# Reading an antibody interface with thioredoxin

The target is thioredoxin: MKPVNVTDANFQAEVLNSDLPVLVDFWAAWCGPCRMMGPVIDEIAGEYEGKLKVCKMNVDENPNTPTKYGIMSIPTLILFKDGAPVKKLIGFRPKNDIIAELGI

The starting antibody Fv is: VH: EVQLVESGGGLVKPGGSLRLSCAASGFTFKDVVMHWVRQTPEKRLEWVATIIPSSGRTYFPDSVKGRFTISRDNAKNSLYLQMNSLRAEDTAVYYCARHAPIDDDDYFSGIDVWGQGTTVTVSS VL: DIVMTQTPLSLSVTPGQPASISCKSSQRLPSIKGMTFLNWYLQKPGQSPQLLIYYASNRFSGVPDRFSGSGSGTDFTLKISRVEAEDVGVYYCMQQFQTLLTFGGGTKVEIK

Computed backbone of the complex, before any changes:
């Protein structure tokens, strides 16, 4: 399962209204560490199908949601549960570090 | 050849304002992320602003947030830094800096070209 | 935010002798495929900074092979195997594993 691309328009429905916990990867194409983390996020999406919804948001194309959640640096991961952010990881992380820090 | 040429530095009193310019050449300016980095009299380097090409989204450290504004004019291949409410600690050489264009092979991301710098002195 | 601490603050080297510069980060810099997002820059006298090393150990184009970078986690090192007169200047490490960039305080290298 590949991560779901989310936008300012669908963030409510895809992330905040989700029945599963949602991991959102805030990224941009010019960000080297973001591009290197992409395959890691793809692996997590596949391994956690049915347990965790994985989304990606391009901050260059979607200005409103990153501003609302105070995204000042990328890459940034936010774990959402029941419509609320519960953990925030700033900067590049290999897969095992993401799993450990999120408790997933 | 990639060139970045800063201008607009000078002497200004605390609380004053100054606008820096950077003229870019030798690359497709409109597609490239640009930064301002300053060097203090103690020779410390401090990142102060980033602007991306597409949305114009900007990033600042807390030390200058709310006081500095970064902008670009892609038609003129020019980058700007508007500095307001200047303080003595803003005294520095200000460098225009290019973020390396995307390279799929190396994933390099960082500053690859710096301008010559322009000096800002904030003093009574 | 990530603090980068360089030692020594200055270094006087006899020409042809080695030099070693340390950079320590306040938190672990993760890596992938052996690449850590830590760069080294040199500012020669009267010049702007120029890129030397990227991803902790990769020499940038045109950089002589006497320059080498190493390290992981919190500890990084730049080595010059034989210092030449053109190597004089201030060396800076920089972390870039996120868009909030921070630089080390600099290490001045001089010829004795």
């Amino acid at each position: 399962m590949k991560p779901v691309n989310v936008t300012d328009a669908n963030f409510q429905a895809e992330v905040l209204n989700s029945d599963l916990p949602v991991l959102v990867d805030f990224w941009a194409a010019w960000c080297g560490p973001c591009r290197m983390m992409g395959p890691v996020i793809d692996e997590i999406a596949g391994e956690y199908e049915g347990k965790l919804k994985v989304c990606k948001m391009n901050v260059d194309e979607n200005p409103n949601t990153p501003t609302k959640y105070g995204i000042m640096s990328i890459p940034t991961l936010i774990l959402f549960k029941d419509g609320a952010p519960v953990k925030k990881l700033i900067g590049f992380r290999p897969k095992n570090d993401i799993i450990a820090e999120l408790g997933i | 050849e990639v060139q970045l040429v800063e201008s607009g530095g000078g002497l200004v009193k605390p609380g004053g304002s100054l606008r820096l310019s950077c003229a870019a050449s030798g690359f497709t300016f409109k597609d490239v992320v640009m930064h301002w980095v300053r060097q203090t009299p103690e020779k410390r380097l401090e990142w102060v602003a980033t602007i991306i090409p597409s949305s114009g989204r900007t990033y600042f450290p807390d030390s200058v947030k709310g006081r500095f504004t970064i902008s670009r004019d892609n038609a003129k291949n020019s980058l700007y830094l508007q500095m307001n409410s200047l303080r003595a600690e803003d005294t520095a050489v200000y460098y225009c800096a290019r973020h390396a264009p995307i390279d799929d092979d190396d994933y390099f991301s960082g500053i690859d070209v710096w301008g010559q710098g322009t000096t800002v002195t904030v003093s009574s | 935010d990530i603090v980068m601490t360089q030692t020594p603050l200055s270094l006087s080297v006899t020409p042809g002798q080695p030099a070693s510069i340390s950079c320590k980060s306040s938190q672990r810099l993760p890596s992938i495929k052996g690449m850590t997002f830590l760069n080294w820059y040199l500012q020669k006298p009267g010049q702007s900074p120029q890129l030397l090393i990227y991803y902790a150990s990769n020499r940038f184009s045109g950089v002589p092979d006497r320059f080498s970078g190493s390290g992981s986690g919190t500890d990084f090192t730049l080595k010059i195997s034989r210092v030449e007169a053109e190597d004089v200047g201030v060396y800076y490490c920089m972390q870039q594993f996120q868009t909030l960039l921070t630089f080390g305080g600099g290490t001045k290298v001089e010829i004795k």

Every structure and outcome here comes from a computational prediction, with nothing measured in a laboratory.

## The light-chain loops

Q: What happens with L:Ser31 to Ala and L:Phe37 to Leu, both in CDR-L1? (H: and L: mark the antibody's heavy and light chains, each numbered sequentially; target residues have no prefix.)

A: Predicted affinity is lower, so the starting design stays. Neither version is placed reliably on the target, which leaves no contacts to explain the difference.

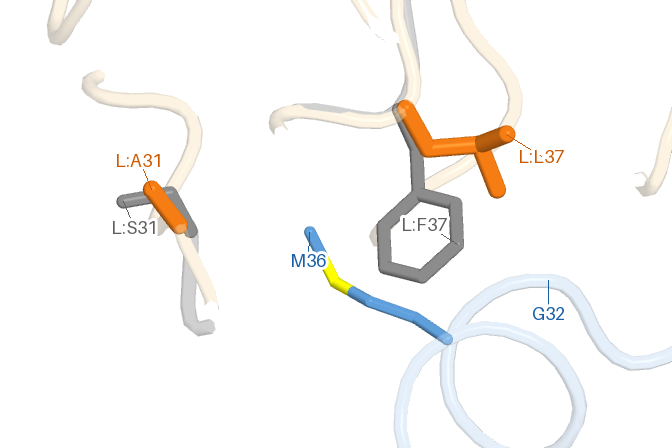
L:Ser31 to Ala and L:Phe37 to Leu near Gly32 and Met36, with the old binder laid onto the new pose, old side chains gray, new ones orange and target residues blue. In every panel, a dashed line is a polar contact in that particular model; the discussion ignores those that don't recur across predictions.

Q: How does L:Thr99 to Leu, in CDR-L3, fare?

A: It also lowers predicted affinity and is dropped. Leucine replaces a small hydroxyl-bearing side chain with a larger hydrocarbon, but both poses are too uncertain to interpret.

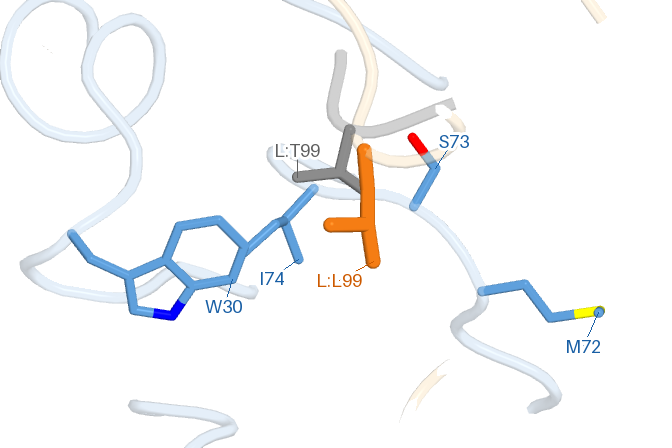
L:Thr99 to Leu beside Trp30, Met72, Ser73 and Ile74.

## The heavy-chain loops and CDR-L3

Q: What does reversing a charge in CDR-H3, H:Asp103 to Arg, do?

A: Predicted affinity is higher, making this the best design so far. The complex now has a credible pose, yet the arginine makes no consistent contact with thioredoxin, so direct interactions do not explain the gain.

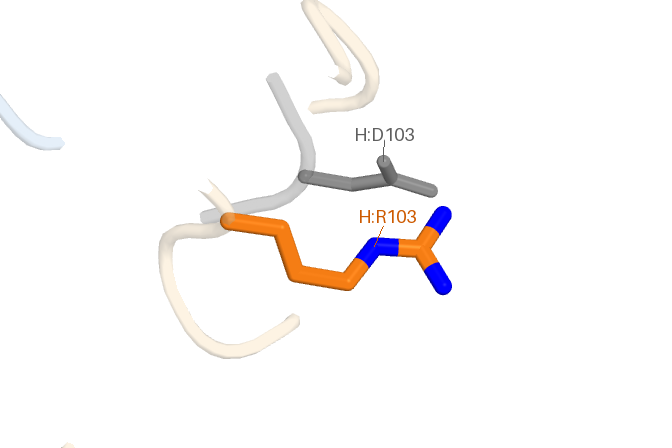
H:Asp103 to Arg, with no target residue close enough to draw.

Q: On that background, what follows from H:Tyr107 to Ser in CDR-H3 with L:Thr99 to His?

A: The pair gives lower predicted affinity and is set aside. Beforehand, H:Tyr107 rests against the helical residues Arg35 and Met36, while L:Thr99 nestles among Trp30, Cys31 and Ile74 and hydrogen-bonds with Ser73 and Ile74. The variant has no dependable pose, and either substitution could be responsible.

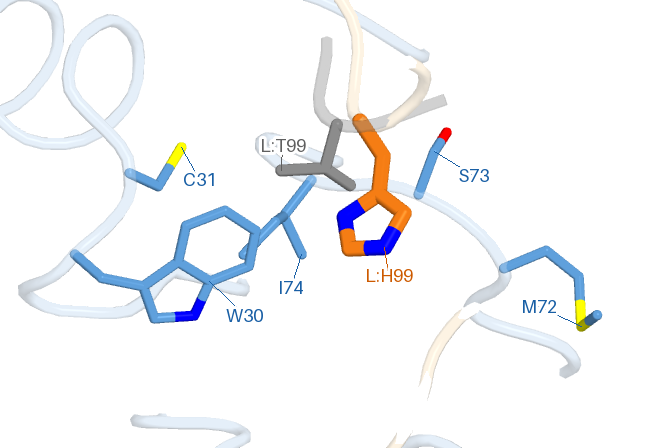
L:Thr99 to His among Trp30, Cys31, Ser73 and Ile74.

Q: What about two smaller side chains, H:Ile52 to Val in CDR-H2 and L:Phe97 to Thr in CDR-L3?

A: Predicted affinity rises, and both are kept. H:Val52 still touches Trp30 but leaves Asp60, which gains a hydrogen bond from H:Ser55. L:Thr97 gives up the ring's contact with Gly91 while preserving the backbone-to-backbone hydrogen bond with Phe92. That bond needs no aromatic ring, though neither substitution can be credited alone.

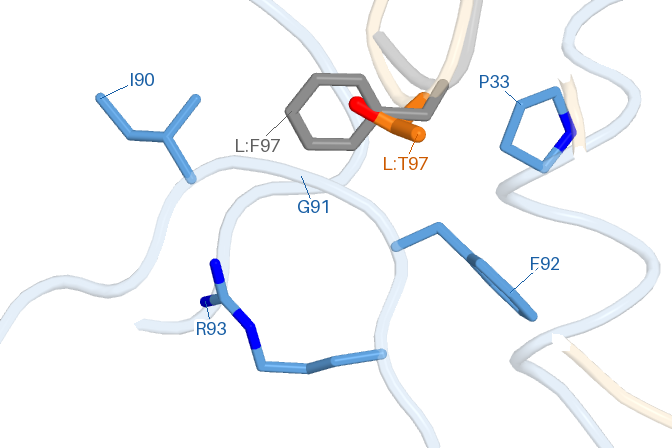
L:Phe97 to Thr near Pro33, Ile90, Gly91 and Phe92.

Q: How does the interface respond to L:Thr99 to Arg?

A: Predicted affinity is far lower, so threonine stays. Arginine still touches Trp30 and Ile74 and adds a salt bridge with Asp60, but the pose shifts and the hydrogen bonds to Ser73 and Ile74 disappear. The new charge pair probably cannot replace that close fit against the target loop.

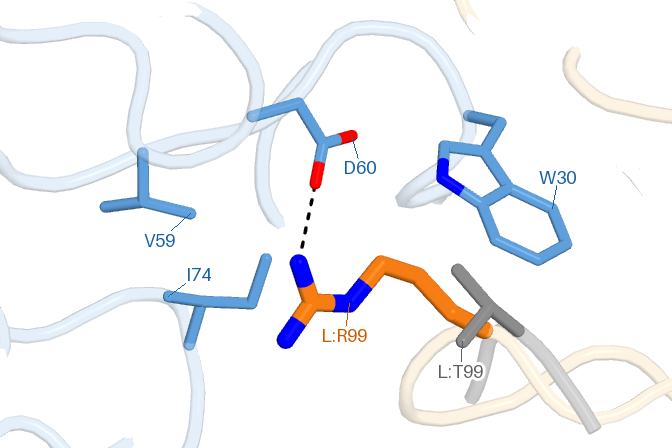
L:Thr99 to Arg with Trp30, Val59, Asp60 and Ile74, the old binder laid onto the new pose.

## CDR-L1 and the heavy-chain contacts

Q: What comes of L:Ile32 to Tyr and L:Met35 to Ile in CDR-L1?

A: This variant has higher predicted affinity and becomes the best design so far. Both positions keep touching Met36, and the tyrosine retains Phe92 while also reaching Val40. Fuller coverage of this hydrophobic patch is a plausible reason, although the substitutions are not tested separately.

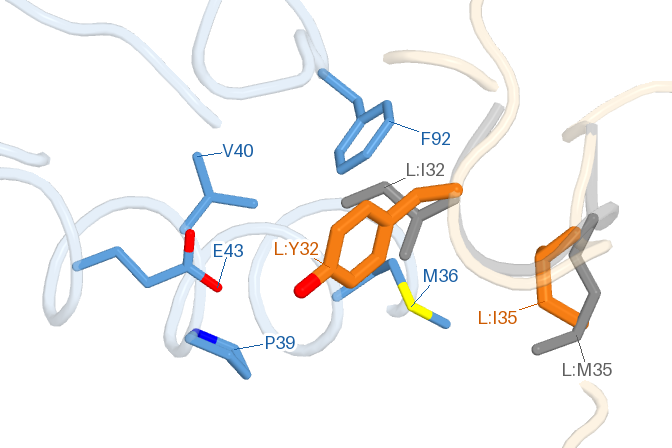
L:Ile32 to Tyr and L:Met35 to Ile near Met36, Val40 and Phe92.

Q: And H:Tyr59 to Gly in CDR-H2, combined with H:Ser109 to Arg in CDR-H3?

A: Predicted affinity falls, and neither is retained. Glycine removes the ring that lay against Trp30, Met72 and Ser73. Arginine loses serine's hydrogen bond to the Gly32 backbone and finds no lasting partner. Either loss could matter.

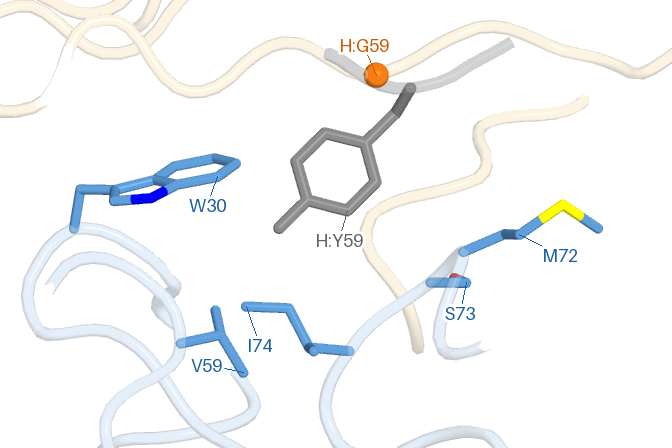
H:Tyr59 to Gly near Trp30, Met72 and Ser73.

Q: What is the effect of H:Arg57 to Trp, also in CDR-H2?

A: Predicted affinity is about the same, and arginine stays. Its contact with Val59 and hydrogen bonds to the Val59 and Pro63 backbones give way to a ring resting on Pro63. The packing may roughly offset the lost polar interactions.

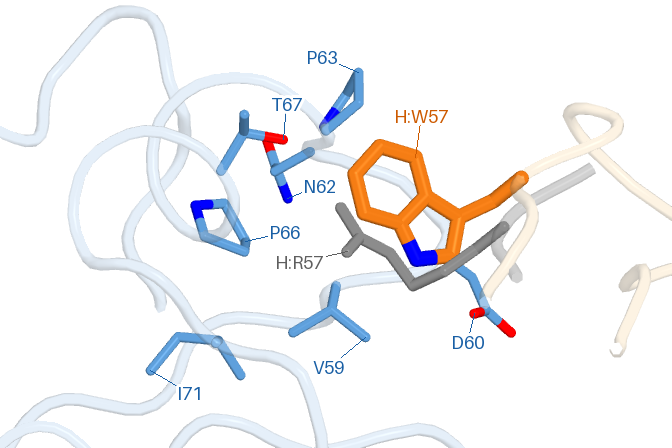
H:Arg57 to Trp near Val59, Asp60 and Pro63.

Q: What if H:Ser109 to Arg is paired instead with L:Ile35 to Leu?

A: The result is a far lower predicted affinity, and the pair is discarded. Leucine touches Met36 as isoleucine did, while arginine again forfeits the bond to Gly32. Elsewhere, H:His99 leaves Trp30 and H:Arg57 loses its bond to Pro63. Both variants containing H:Arg109 fare worse, which casts suspicion on it without isolating its effect.

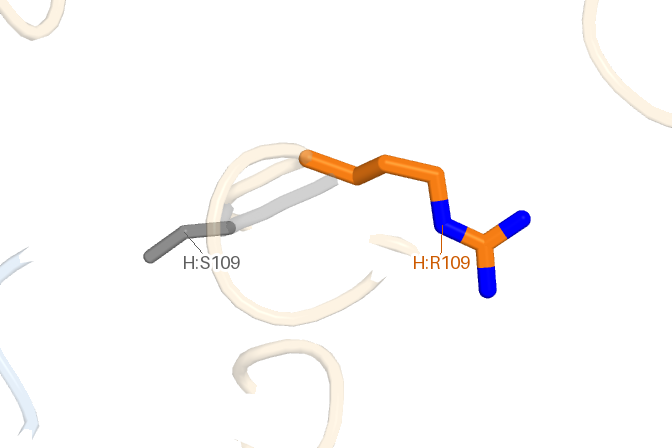
H:Ser109 to Arg, the old binder laid onto the new pose, with no target residue near enough to draw.

## In and around CDR-L3

Q: Where does L:Gln96 to Ser leave the design?

A: Predicted affinity is far higher, and serine is carried forward. Either side chain only grazes Pro33. H:Ser109 gains contact with that proline, but some interactions elsewhere vanish, including H:Tyr59 against Trp30. A smaller residue may let neighboring loops settle, though the contacts do not account for so large a gain.

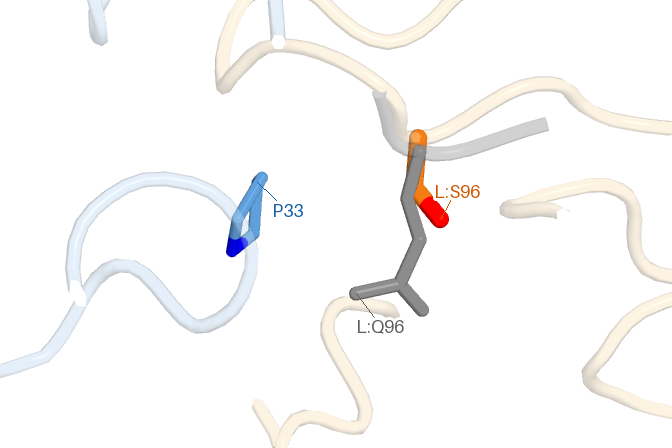
L:Gln96 to Ser beside Pro33.

Q: How do H:His99 to Gly in CDR-H3 and L:Thr99 to Ile perform together?

A: They give much lower predicted affinity and are not kept. Glycine loses histidine's contact with Trp30. Isoleucine, branched like threonine, preserves the hydrogen bonds made by its own backbone, but has no hydroxyl for the Ile74 backbone and no longer packs against Cys31 or Ile74. Both substitutions may contribute.

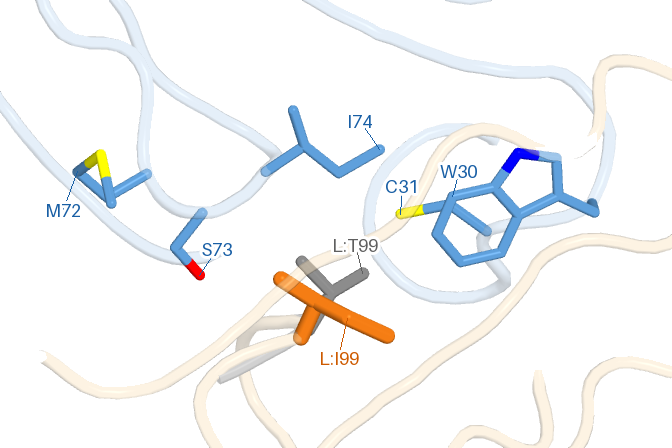
L:Thr99 to Ile among Trp30, Cys31, Ser73 and Ile74.

Q: What does introducing a negative charge with L:Gln98 to Asp do?

A: It lowers predicted affinity, so glutamine remains. Aspartate keeps the contact with Ile90 but loses the hydrogen bond to Ser73, perhaps because it is shorter. New hydrogen bonds from H:Ser55 and L:Thr99 apparently do not compensate.

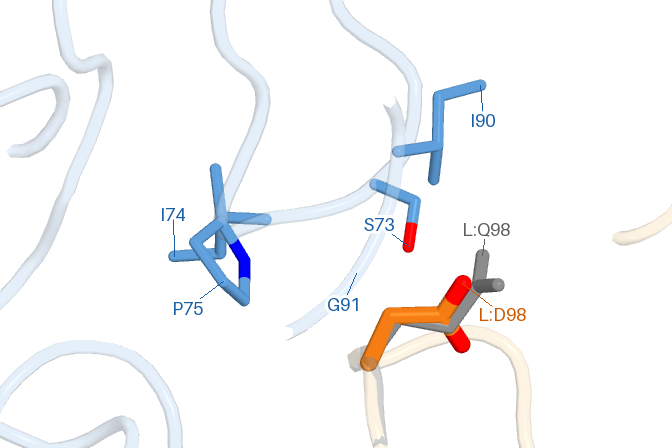
L:Gln98 to Asp near Ser73, Pro75 and Ile90.

Q: What results from H:Arg57 to Gly with L:Phe37 to Lys?

A: Predicted affinity drops steeply, leaving the best design so far unchanged. L:Phe37 had lain against Pro33, Met36 and Phe92, while H:Arg57 reached Val59 and Pro63. The variant cannot be placed with confidence. A charged lysine probably suits that hydrophobic patch poorly, but losing the arginine may also count.

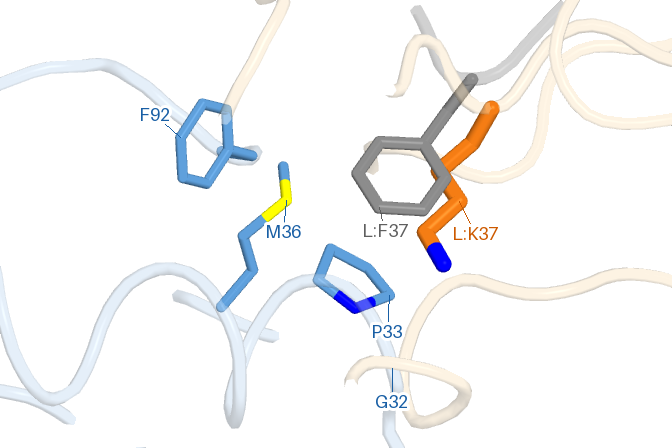
L:Phe37 to Lys near Pro33, Met36 and Phe92, the variant laid onto the earlier design's pose.

Q: What about the neighboring substitutions L:Gln98 to Leu and L:Thr99 to Trp?

A: Far lower predicted affinity follows, and both are dropped. Leucine touches Ser73 but leaves Ile90, and tryptophan lies against Trp30, Ser73 and Ile74. Neither position hydrogen-bonds to the target any longer, suggesting that hydrophobic bulk is a poor replacement for polar pairing here.

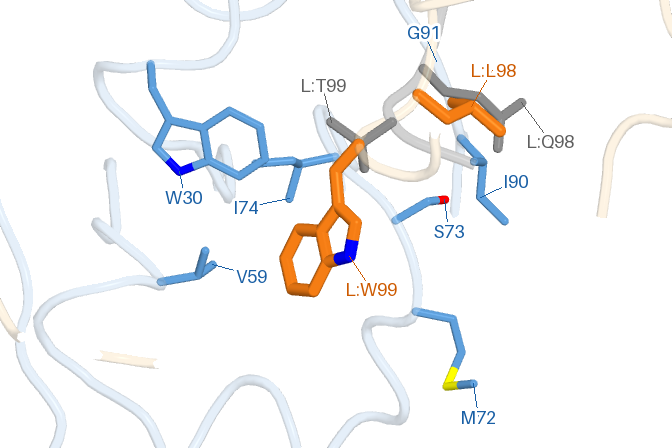
L:Gln98 to Leu and L:Thr99 to Trp near Trp30, Ser73, Ile74 and Ile90.

## CDR-H1

Q: How does H:Val33 to Ala compare?

A: Predicted affinity is essentially unchanged, and valine stays. Alanine still reaches Trp30, and H:Pro53 now touches that residue too, possibly making up for the smaller side chain.

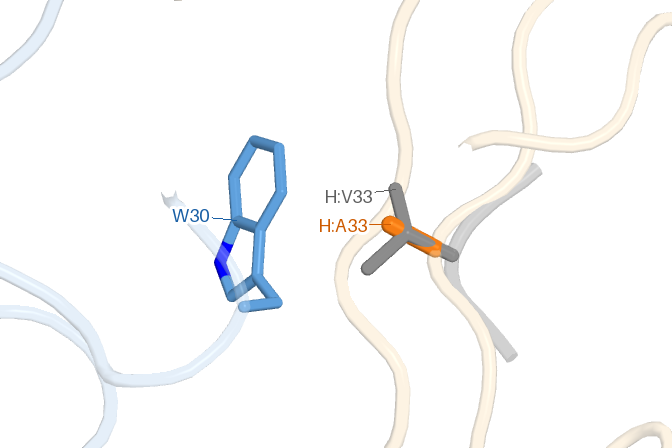
H:Val33 to Ala beside Trp30.

## The whole interface

The best design overall has far higher predicted affinity than the start. It carries H:Ile52 to Val, H:Asp103 to Arg, L:Ile32 to Tyr, L:Met35 to Ile, L:Gln96 to Ser and L:Phe97 to Thr.

Its sequence is: VH: EVQLVESGGGLVKPGGSLRLSCAASGFTFKDVVMHWVRQTPEKRLEWVATIVPSSGRTYFPDSVKGRFTISRDNAKNSLYLQMNSLRAEDTAVYYCARHAPIRDDDYFSGIDVWGQGTTVTVSS VL: DIVMTQTPLSLSVTPGQPASISCKSSQRLPSYKGITFLNWYLQKPGQSPQLLIYYASNRFSGVPDRFSGSGSGTDFTLKISRVEAEDVGVYYCMQSTQTLLTFGGGTKVEIK

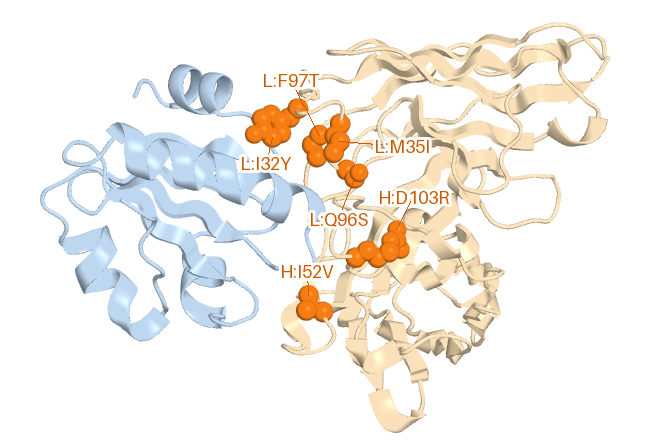
The final complex, with thioredoxin pale blue, the binder pale orange and side chains that differ from the start as orange spheres.

The predictions favor a CDR-L3 that hydrogen-bonds closely with thioredoxin's loops: small, hydroxyl-bearing L:Thr99 at Ile74, the amide of L:Gln98 at Ser73, and the L:Thr97 backbone at Phe92. They also favor aromatic and aliphatic cover around Met36, supplied by L:Tyr32, L:Ile35, L:Phe37 and H:Tyr107. Around Trp30, modest hydrophobic side chains at heavy-chain positions 33 and 52 suffice alongside H:His99. Small L:Ser96 and positively charged H:Arg103 each raise predicted affinity despite little or no direct contact.

The clearest things to avoid are larger replacements for L:Thr99, even one offering a salt bridge, and aspartate in place of L:Gln98. With less certainty, since the evidence comes from paired substitutions, the predictions also disfavor a charge at L:Phe37, arginine at H:Ser109, and stripping the rings from H:Tyr59, H:His99 or H:Tyr107.